# Reading a nanobody interface on RhaR

The target is RhaR, a transcriptional activator from Enterobacteriaceae; the sequence used here may be just one domain of it. The site is a mostly helical surface with a few loop residues, and the binder is a nanobody that approaches it with all three CDR loops.

Target sequence: MDKLITALANSLECPFALDAFCQQEQCSERVLRQQFRAQTGMTINQYLRQVRICHAQYLLQHSPLMISEISMQCGFEDSNYFSVVFTRETGMTPSQWRHLSNQSD

Starting nanobody: QVQLVESGGGLAQAGGSLRLSCAASGRTLSIFSTAWFRQPPGKEREFVAAGQWIPDITYYADSVKGRFTISRDNAKNTVYLQMNSLKPEDTAVYYCAANSRPLGFRAERYDYWGQGTQVTVSS

Structure prediction before any mutation:
């Protein structure tokens, strides 16, 4: 489980290949998904989305990158979809987050 | 499925310091962000500080910036609020809150709450 959490946290630039992870760790994909949901309260896909939005928050706060570039770096192919997901998960738009998080420098 | 317990509150003099602790137990792997809110006497609860750790992001209300620091002990599932240069205006019940979502500033987005700890700052 800790290996999976670490792998998900570092998977910004590539799609996460759960089947490859399970082959390497010699574990059942079905069992791993069940255990992950029991321990985190989320599916693996939900967790990965949360991690990617958290990284987007960091980039919005600490860089002047355009929102479209941030969406791409966080693994979203479509910046409109990124904005919808970001707003749903954080309660504010990417632009609103950048404004609020940067008001203090 | 997550329990939060605050500690470290009490009485302080203006200009003094206190450190609040928020210990988490239960399904702690579900926690993405932790925040501190406070409720001054006769006022609405207000945001104080928040942090998340994947990646590390912290954010502070303007009224506490430079005086308060949020931090985490990775091994103990405990989040701290170091409060320096305390003012009488900091008098409030302080609440720890946690969420399985990315960091936000609004209380309604936090799923888990502690019982609160009283901080009183006298002149």
């Amino acid at each position: 489980m800790d290996k999976l959490i670490t792998a998900l946290a570092n998977s910004l630039e590539c799609p996460f290949a759960l089947d490859a992870f399970c082959q390497q760790e010699q574990c059942s994909e079905r069992v791993l998904r069940q255990q992950f949901r029991a321990q985190t309260g989320m599916t693996i896909n939900q967790y990965l989305r949360q991690v990617r939005i958290c990284h987007a928050q960091y980039l919005l706060q600490h860089s002047p990158l355009m929102i479209s570039e941030i969406s791409m770096q966080c693994g979203f192919e479509d910046s409109n979809y990124f904005s919808v997901v970001f707003t749903r998960e954080t309660g504010m738009t990417p632009s609103q987050w950048r404004h609020l998080s940067n008001q203090s420098d | 499925q997550v329990q939060l317990v605050e500690s470290g509150g009490g009485l302080a003099q203006a200009g003094g310091s206190l450190r609040l602790s928020c210990a988490a137990s239960g399904r702690t792997l579900s926690i993405f962000s932790t925040a501190w809110f406070r409720q001054p006497p006769g006022k609405e609860r207000e945001f104080v500080a928040a942090g998340q750790w994947i990646p590390d992001i912290t954010y502070y209300a303007d009224s506490v910036k430079g005086r308060f620091t949020i931090s985490r002990d990775n091994a103990k599932n405990t989040v701290y609020l170091q409060m320096n240069s305390l003012k009488p205006e900091d008098t409030a019940v302080y609440y720890c809150a946690a969420n399985s979502r990315p960091l936000g500033f609004r209380a309604e987005r936090y799923d888990y709450w502690g019982q609160g700890t009283q901080v009183t700052v006298s002149s």

Every structure and outcome here comes from computer prediction, and none is a laboratory measurement. Residues are numbered sequentially along each chain, not by an antibody scheme. Swaps are always in the binder, and each mutant is built on and compared with the running best, initially the starting nanobody.

## 1. R27G

R27, in CDR1, hydrogen-bonds to the backbone of target A38 and lies against Q39, T40 and G41. Suppose it becomes glycine. What happens to predicted binding?

Result: It probably weakens, and the starting design stays. The mutant has no reliable pose to inspect. Glycine removes the whole side chain and loosens the loop, so a lost anchor is a plausible cause.

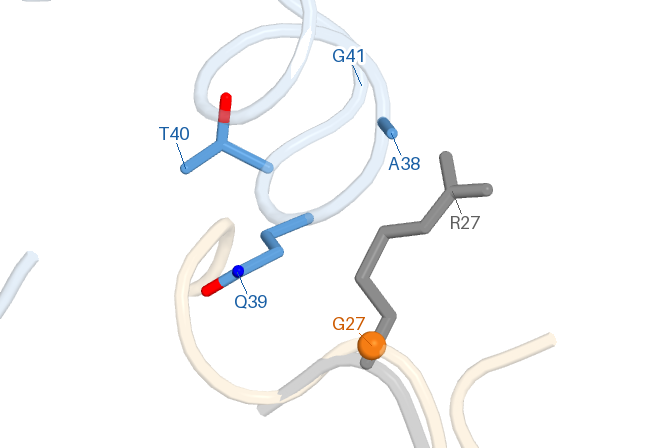
R27G beside target A38, Q39, T40 and G41, with the old side chain gray, the new one orange and target residues blue. Each close-up shows one of several predicted models, with close polar atoms joined by dashes; the text goes by what most predictions agree on, which may be fewer bonds.

## 2. R27P and G104Y

Proline replaces R27, the partner of target A38 through G41. In CDR3, tyrosine replaces G104, which only grazes target T90. What is the predicted effect on binding?

Result: Negative, so neither swap is kept. Again the complex cannot be placed with confidence. Proline cannot supply arginine's hydrogen bond and tyrosine may crowd the interface, but either could be responsible.

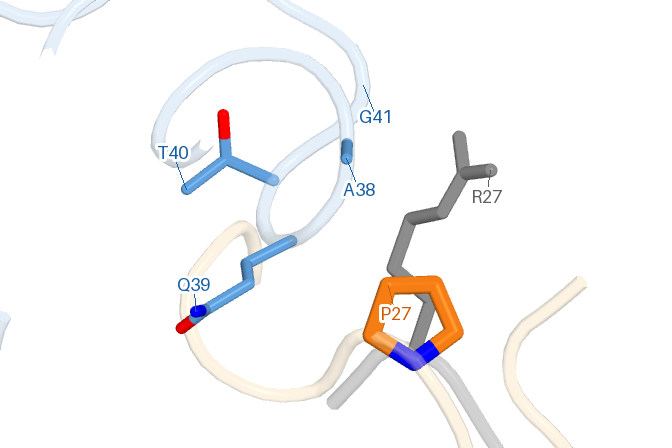
R27P beside target A38, Q39, T40 and G41.

## 3. F32L

F32, in CDR1, rests against target M42, Y47, Q50, V51 and C54. How does leucine here change the modelled affinity?

Result: It probably leaves it about unchanged, and F32 stays. Leucine reaches only target Y47 and Q50, while binder S100 picks up target M42. A smaller nonpolar side chain apparently serves this largely hydrophobic patch about as well.

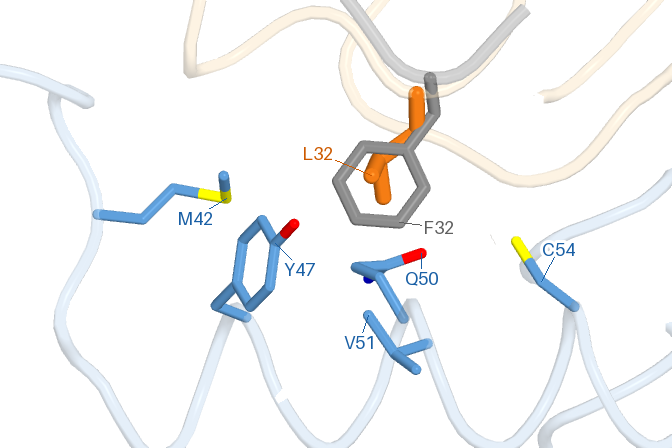
F32L with target M42, Y47, Q50, V51 and C54.

## 4. I54S and P55A

In CDR2, I54 touches target A9, and P55 sits against target C54, H55 and Y58. Does changing them to serine and alanine leave predicted binding unchanged?

Result: No, it goes down sharply, and both swaps are dropped. No dependable pose emerges. Both side chains shrink, so lost nonpolar packing is a reasonable guess, though their shares cannot be separated.

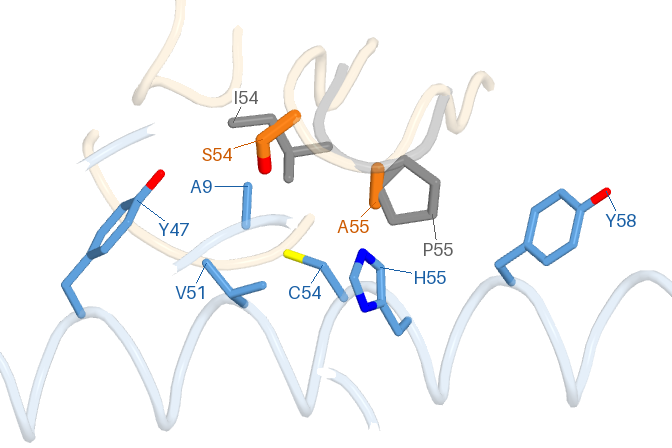
I54S and P55A with target A9, Y47, V51, C54, H55 and Y58.

## 5. Y59F and R101G

Y59, in CDR2, hydrogen-bonds to the backbone of target L100 and packs against L100 and S101. R101, in CDR3, brushes target Q50, R88 and E89. Suppose they become phenylalanine and glycine. What is expected of binding?

Result: It probably weakens, and the starting design remains the running best. The mutant loses a hydroxyl and a long charged side chain, but its pose is too uncertain to show which loss matters.

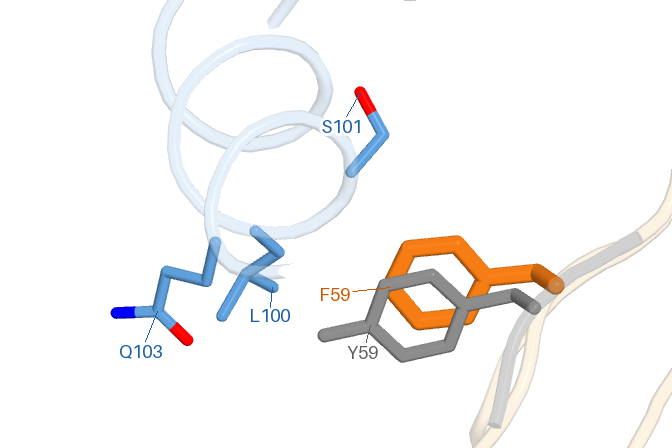
Y59F near target L100, S101 and Q103.

## 6. P55T

Threonine replaces P55, the CDR2 residue lying against target C54, H55 and Y58. What is the computed effect on binding?

Result: Positive, and this mutant becomes the running best. T55 keeps the packing against H55 and Y58 and hydrogen-bonds to the backbone of C54. Binder I54, I57 and S100 also gain contact with target C54, W97 and M42, respectively. Unlike proline, threonine can donate hydrogen bonds, which likely helps seat the loop on this helix.

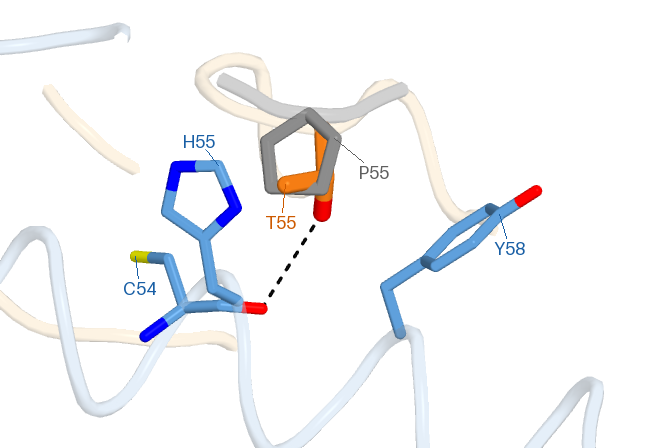
P55T against target C54, H55 and Y58.

## 7. Y59N and L103I

Y59 now lies along target L100, S101 and S104. L103, in CDR3, packs against target W97 and hydrogen-bonds to Q57 through its own backbone. How do asparagine at 59 and isoleucine at 103 change predicted affinity?

Result: They probably leave it about the same, and neither is kept. I103 preserves leucine's contacts, as suits a similar side chain and a bond made by the backbone. N59 shifts to target W97, and the backbone of binder T58 bonds to target Q61, perhaps offsetting the lost tyrosine packing.

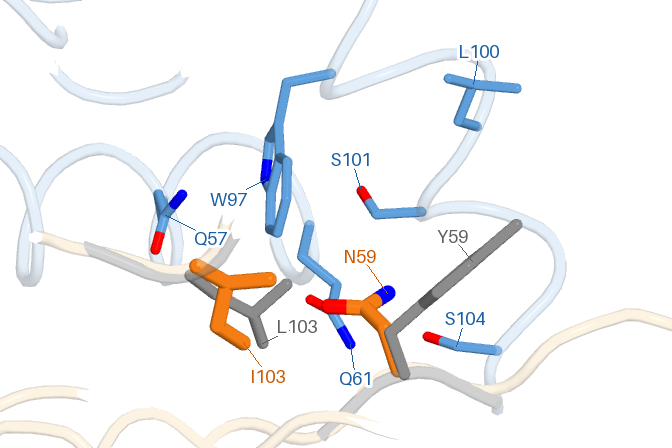
Y59N and L103I with target Q57, Q61, W97, L100, S101 and S104.

## 8. T55P and I57S

T55, bonded to the backbone of target C54, returns to proline. Its CDR2 neighbor I57, packed against target Q57, Y58 and W97, becomes serine. Is modelled binding unchanged?

Result: No, it goes down, so T55 and I57 stay. Proline still packs but lacks the hydrogen bond, and S57 only skims target Y58 and H62. Both losses could contribute, and a new bond from binder Y59 to target Q61 evidently does not make up for them.

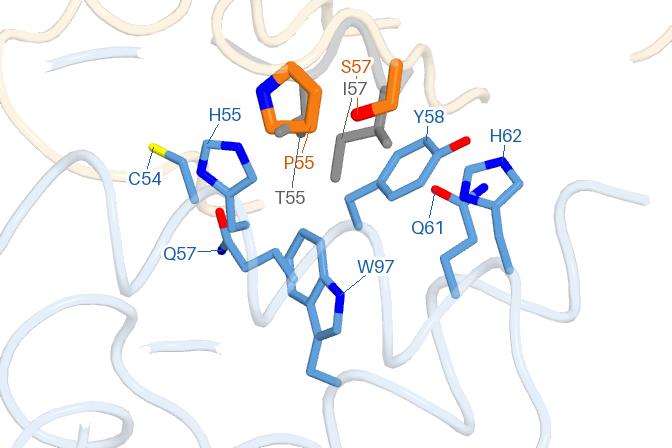
T55P and I57S with target C54, H55, Q57, Y58, Q61, H62 and W97.

## 9. R101G and G104A

In CDR3, R101 makes glancing contact with target Q50 and E89, and G104 with target T90. Suppose they become glycine and alanine. What happens to predicted binding?

Result: It likely improves, and both swaps enter the running best. G101 is only lightly in touch with target Q50 and C54, A104 still grazes T90, and some packing elsewhere disappears. The contacts do not explain the gain. The loop may adopt its bound shape more easily, but neither swap can be credited alone.

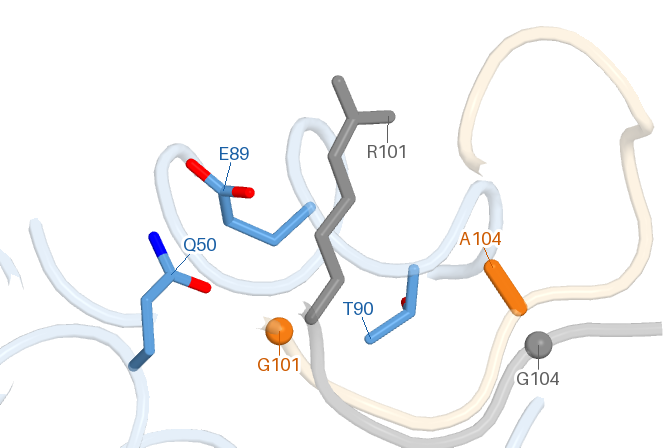
R101G and G104A near target Q50, E89 and T90.

## 10. W53F and R109Y

W53, in CDR2, has no consistent target contact. R109, in CDR3, hydrogen-bonds to the backbone of target R88 and touches E89. What is the predicted effect of phenylalanine at 53 and tyrosine at 109 on binding?

Result: Neutral, and the running best is retained. F53 also finds no lasting partner. Y109 gives up the hydrogen bond and lies across target E89, T90 and G91, possibly an even trade.

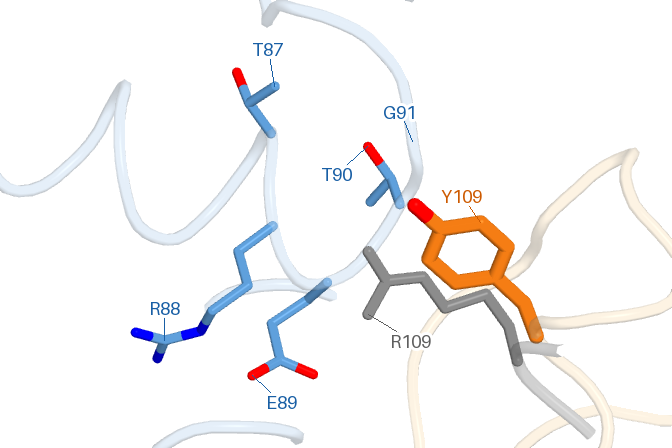
R109Y beside target T87, R88, E89, T90 and G91.

## 11. F32Y

F32 currently packs against target Y47, Q50 and V51. How does adding a hydroxyl, to make tyrosine, change the computed affinity?

Result: It probably lowers it greatly, and F32 stays. Y32 leaves that patch and just brushes target T40, while binder P102 loses target Q57. Since leucine was tolerated, the likely trouble is the extra length or polarity of tyrosine in a snug, nonpolar spot.

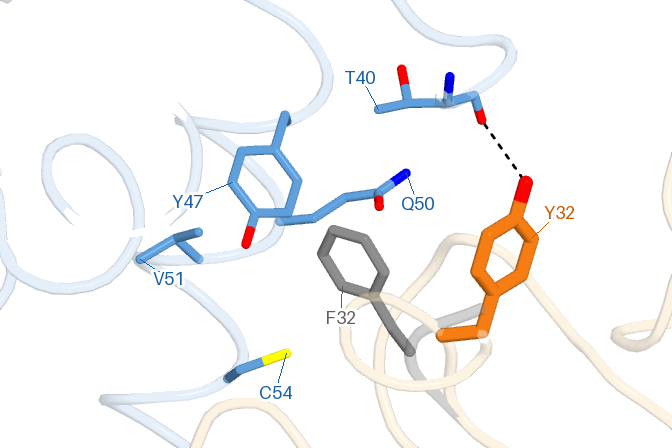
F32Y with target T40, Y47, Q50, V51 and C54.

## 12. F105L and R109Y

In CDR3, F105 rests on target M92 and W97, while R109 bonds to the backbone of target R88 and touches E89. Do leucine at 105 and tyrosine at 109 leave predicted binding unchanged?

Result: No, it goes up, and both are carried into the running best. L105 keeps M92, Y109 covers E89, T90 and G91, and framework K65 gains contact with target S104. R109Y brought no gain alongside W53F, so leucine may matter here, perhaps by letting the loop settle, but it is never tested alone.

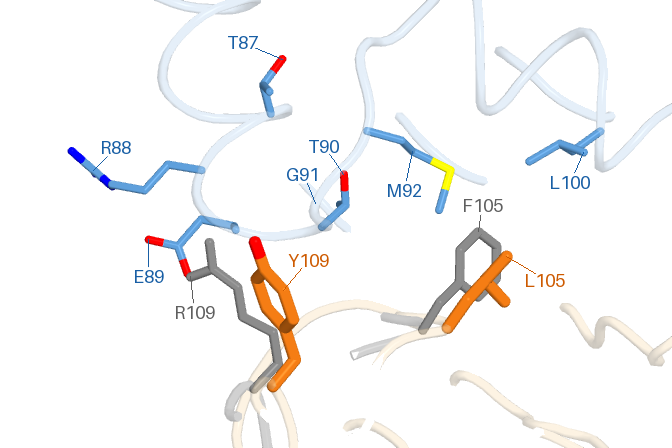
R109Y and F105L with target T87, R88, E89, T90, G91, M92 and L100.

## 13. T55P and Y109R

T55 bonds to the backbone of target C54, and Y109 covers target E89, T90 and G91. Suppose both revert to their starting residues, proline and arginine. What becomes of modelled binding?

Result: It probably weakens a great deal, and both reversions are discarded. R109 bonds to the backbone of target R88 and E89, but P55 makes no bond to C54. Binder F32 also loses target Y47, Q50 and V51, suggesting that the damage spreads to CDR1.

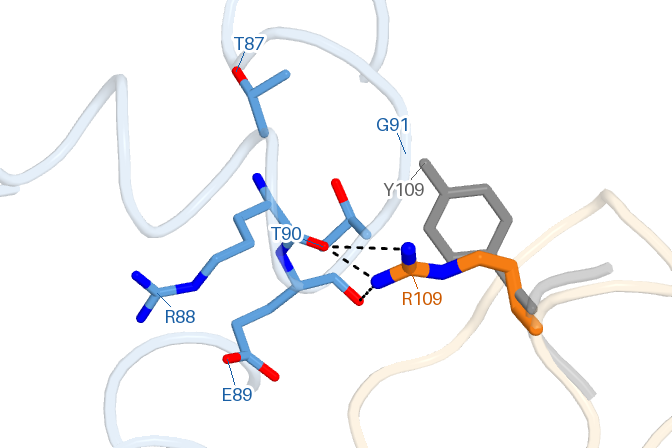
Y109R beside target T87, R88, E89, T90 and G91.

## 14. Y59L

Y59 now spans target W97, L100, S101 and S104. What effect is leucine here expected to have on binding?

Result: Neutral, so Y59 stays. L59 keeps W97, L100 and S101, and binder L105 gains target L100. Neither ring nor hydroxyl seems essential here, which leaves the earlier setback with Y59F and R101G unexplained.

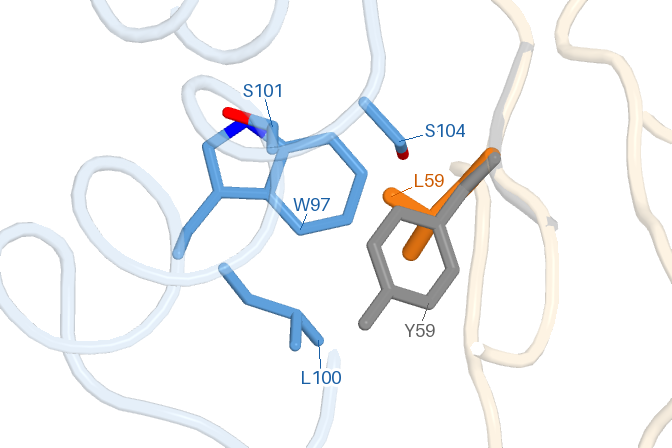
Y59L with target W97, L100, S101 and S104.

## 15. S30T and F32Y

In CDR1, S30 touches target T40, and F32 sits against target Y47, Q50 and V51. How do threonine at 30 and tyrosine at 32 change predicted affinity?

Result: They probably lower it, and neither is adopted. T30 touches T40 and Y47. Y32 hydrogen-bonds to Y47 but lets go of Q50 and V51, and binder P102 again loses target Q57. The new bond seems a poor substitute for phenylalanine's fit.

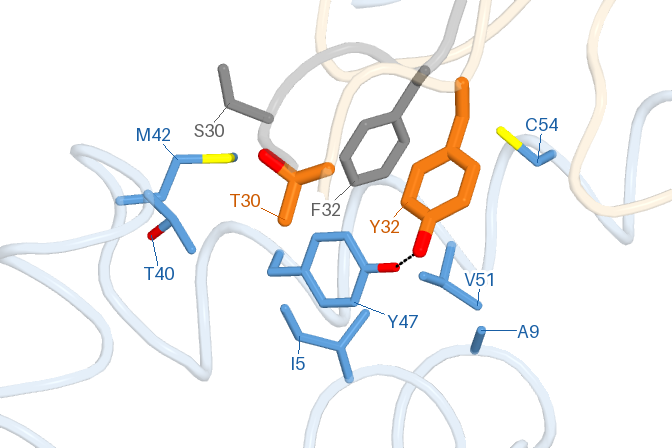
F32Y and S30T with target I5, A9, T40, M42, Y47, V51 and C54.

## 16. R27F and F32Y

R27 bonds to the backbone of target A38 and touches Q39 and G41, while F32 occupies the patch at target Y47, Q50 and V51. With phenylalanine at 27 and tyrosine at 32, is computed binding unchanged?

Result: No, it goes down, and the running best stands. Neither new ring holds a stable contact with the target. F32Y was harmful by itself, so this mutant says little about R27F alone.

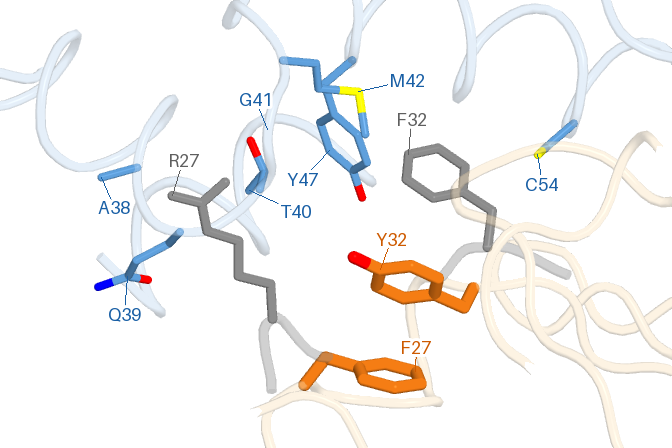
F32Y and R27F with target A38, Q39, T40, G41, M42, Y47 and C54.

## 17. T55P

T55 bonds to the backbone of target C54 and packs against H55 and Y58. Suppose proline returns here, with no other swap. What happens to predicted binding?

Result: It probably weakens sharply, so T55 stays. P55 touches the same residues without the hydrogen bond. In CDR1, R27 loses its bond to target A38, and F32 loses target Y47 and Q50. Threonine thus appears to help position the whole binder, and this swap could account for the drop seen when it came with Y109R.

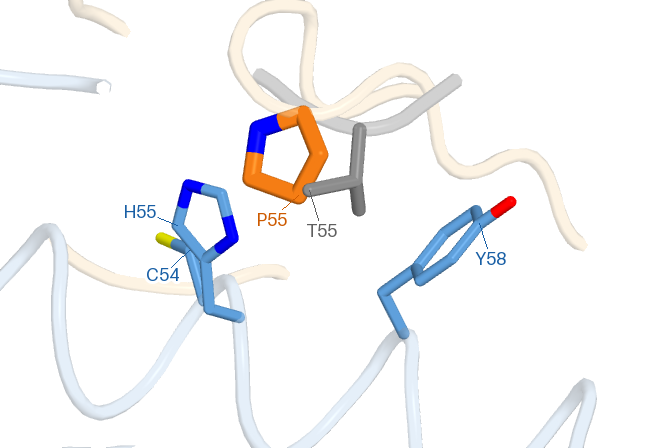
T55P against target C54, H55 and Y58.

## 18. S30A

S30, in CDR1, leans on target T40. What is the modelled effect of alanine on binding?

Result: Neutral, and S30 is retained. A30 makes the same contact, so the serine hydroxyl appears dispensable.

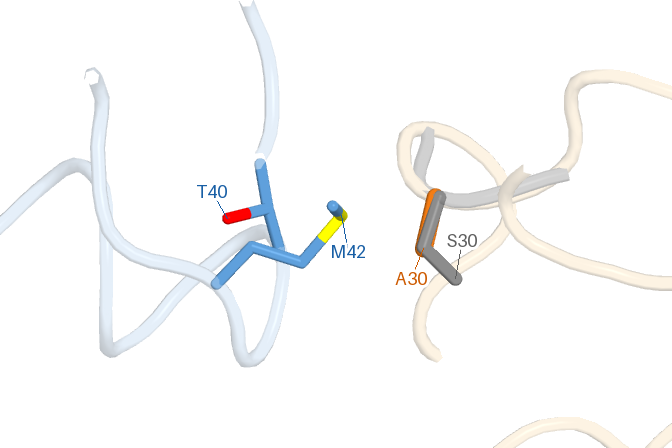
S30A near target T40 and M42.

## The best design

The overall best is mutant 12, which carries P55T, R101G, G104A, F105L and R109Y. Its interface is modelled with confidence, and it is predicted to bind far better than the starting nanobody.

Final sequence: QVQLVESGGGLAQAGGSLRLSCAASGRTLSIFSTAWFRQPPGKEREFVAAGQWITDITYYADSVKGRFTISRDNAKNTVYLQMNSLKPEDTAVYYCAANSGPLALRAEYYDYWGQGTQVTVSS

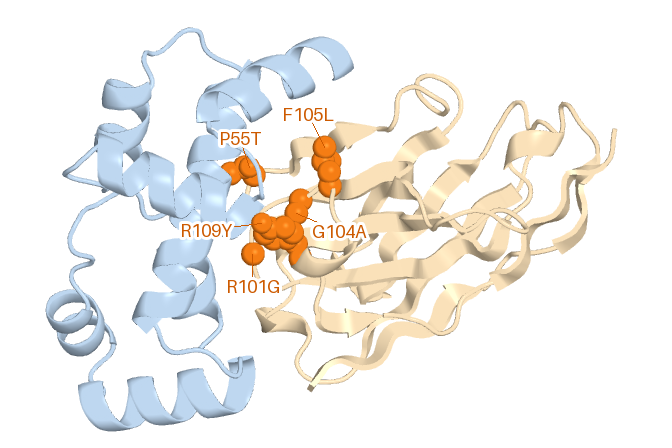
The whole final complex, with the target pale blue, the binder pale orange and side chains that differ from the start as orange spheres.

## What RhaR wants from a binder

The predictions most clearly favor threonine at binder position 55, hydrogen-bonding to the backbone of target C54 while packing against H55 and Y58. They also favor a nonpolar side chain at 32, phenylalanine or leucine, facing target Y47 and Q50. Arginine at 27 seems worth keeping for its reach to the backbone of target A38.

Nonpolar binder residues carry much of the remaining modelled interface: I54 against target C54, I57 against Y58 and W97, P102 against I53 and T90, and L103 against W97, with its backbone bonded to Q57. In CDR3, the predictions favor G101 with A104, and L105 with Y109, the latter pair covering target E89 through M92. That support applies to the pairs, not to each swap. Positions 30 and 59 are more forgiving, accepting alanine and leucine respectively.

The predictions argue against proline at 55, tyrosine at 32 and glycine at 27. Shrinking I54 or I57 to serine also looks risky, although each was tried only alongside another swap.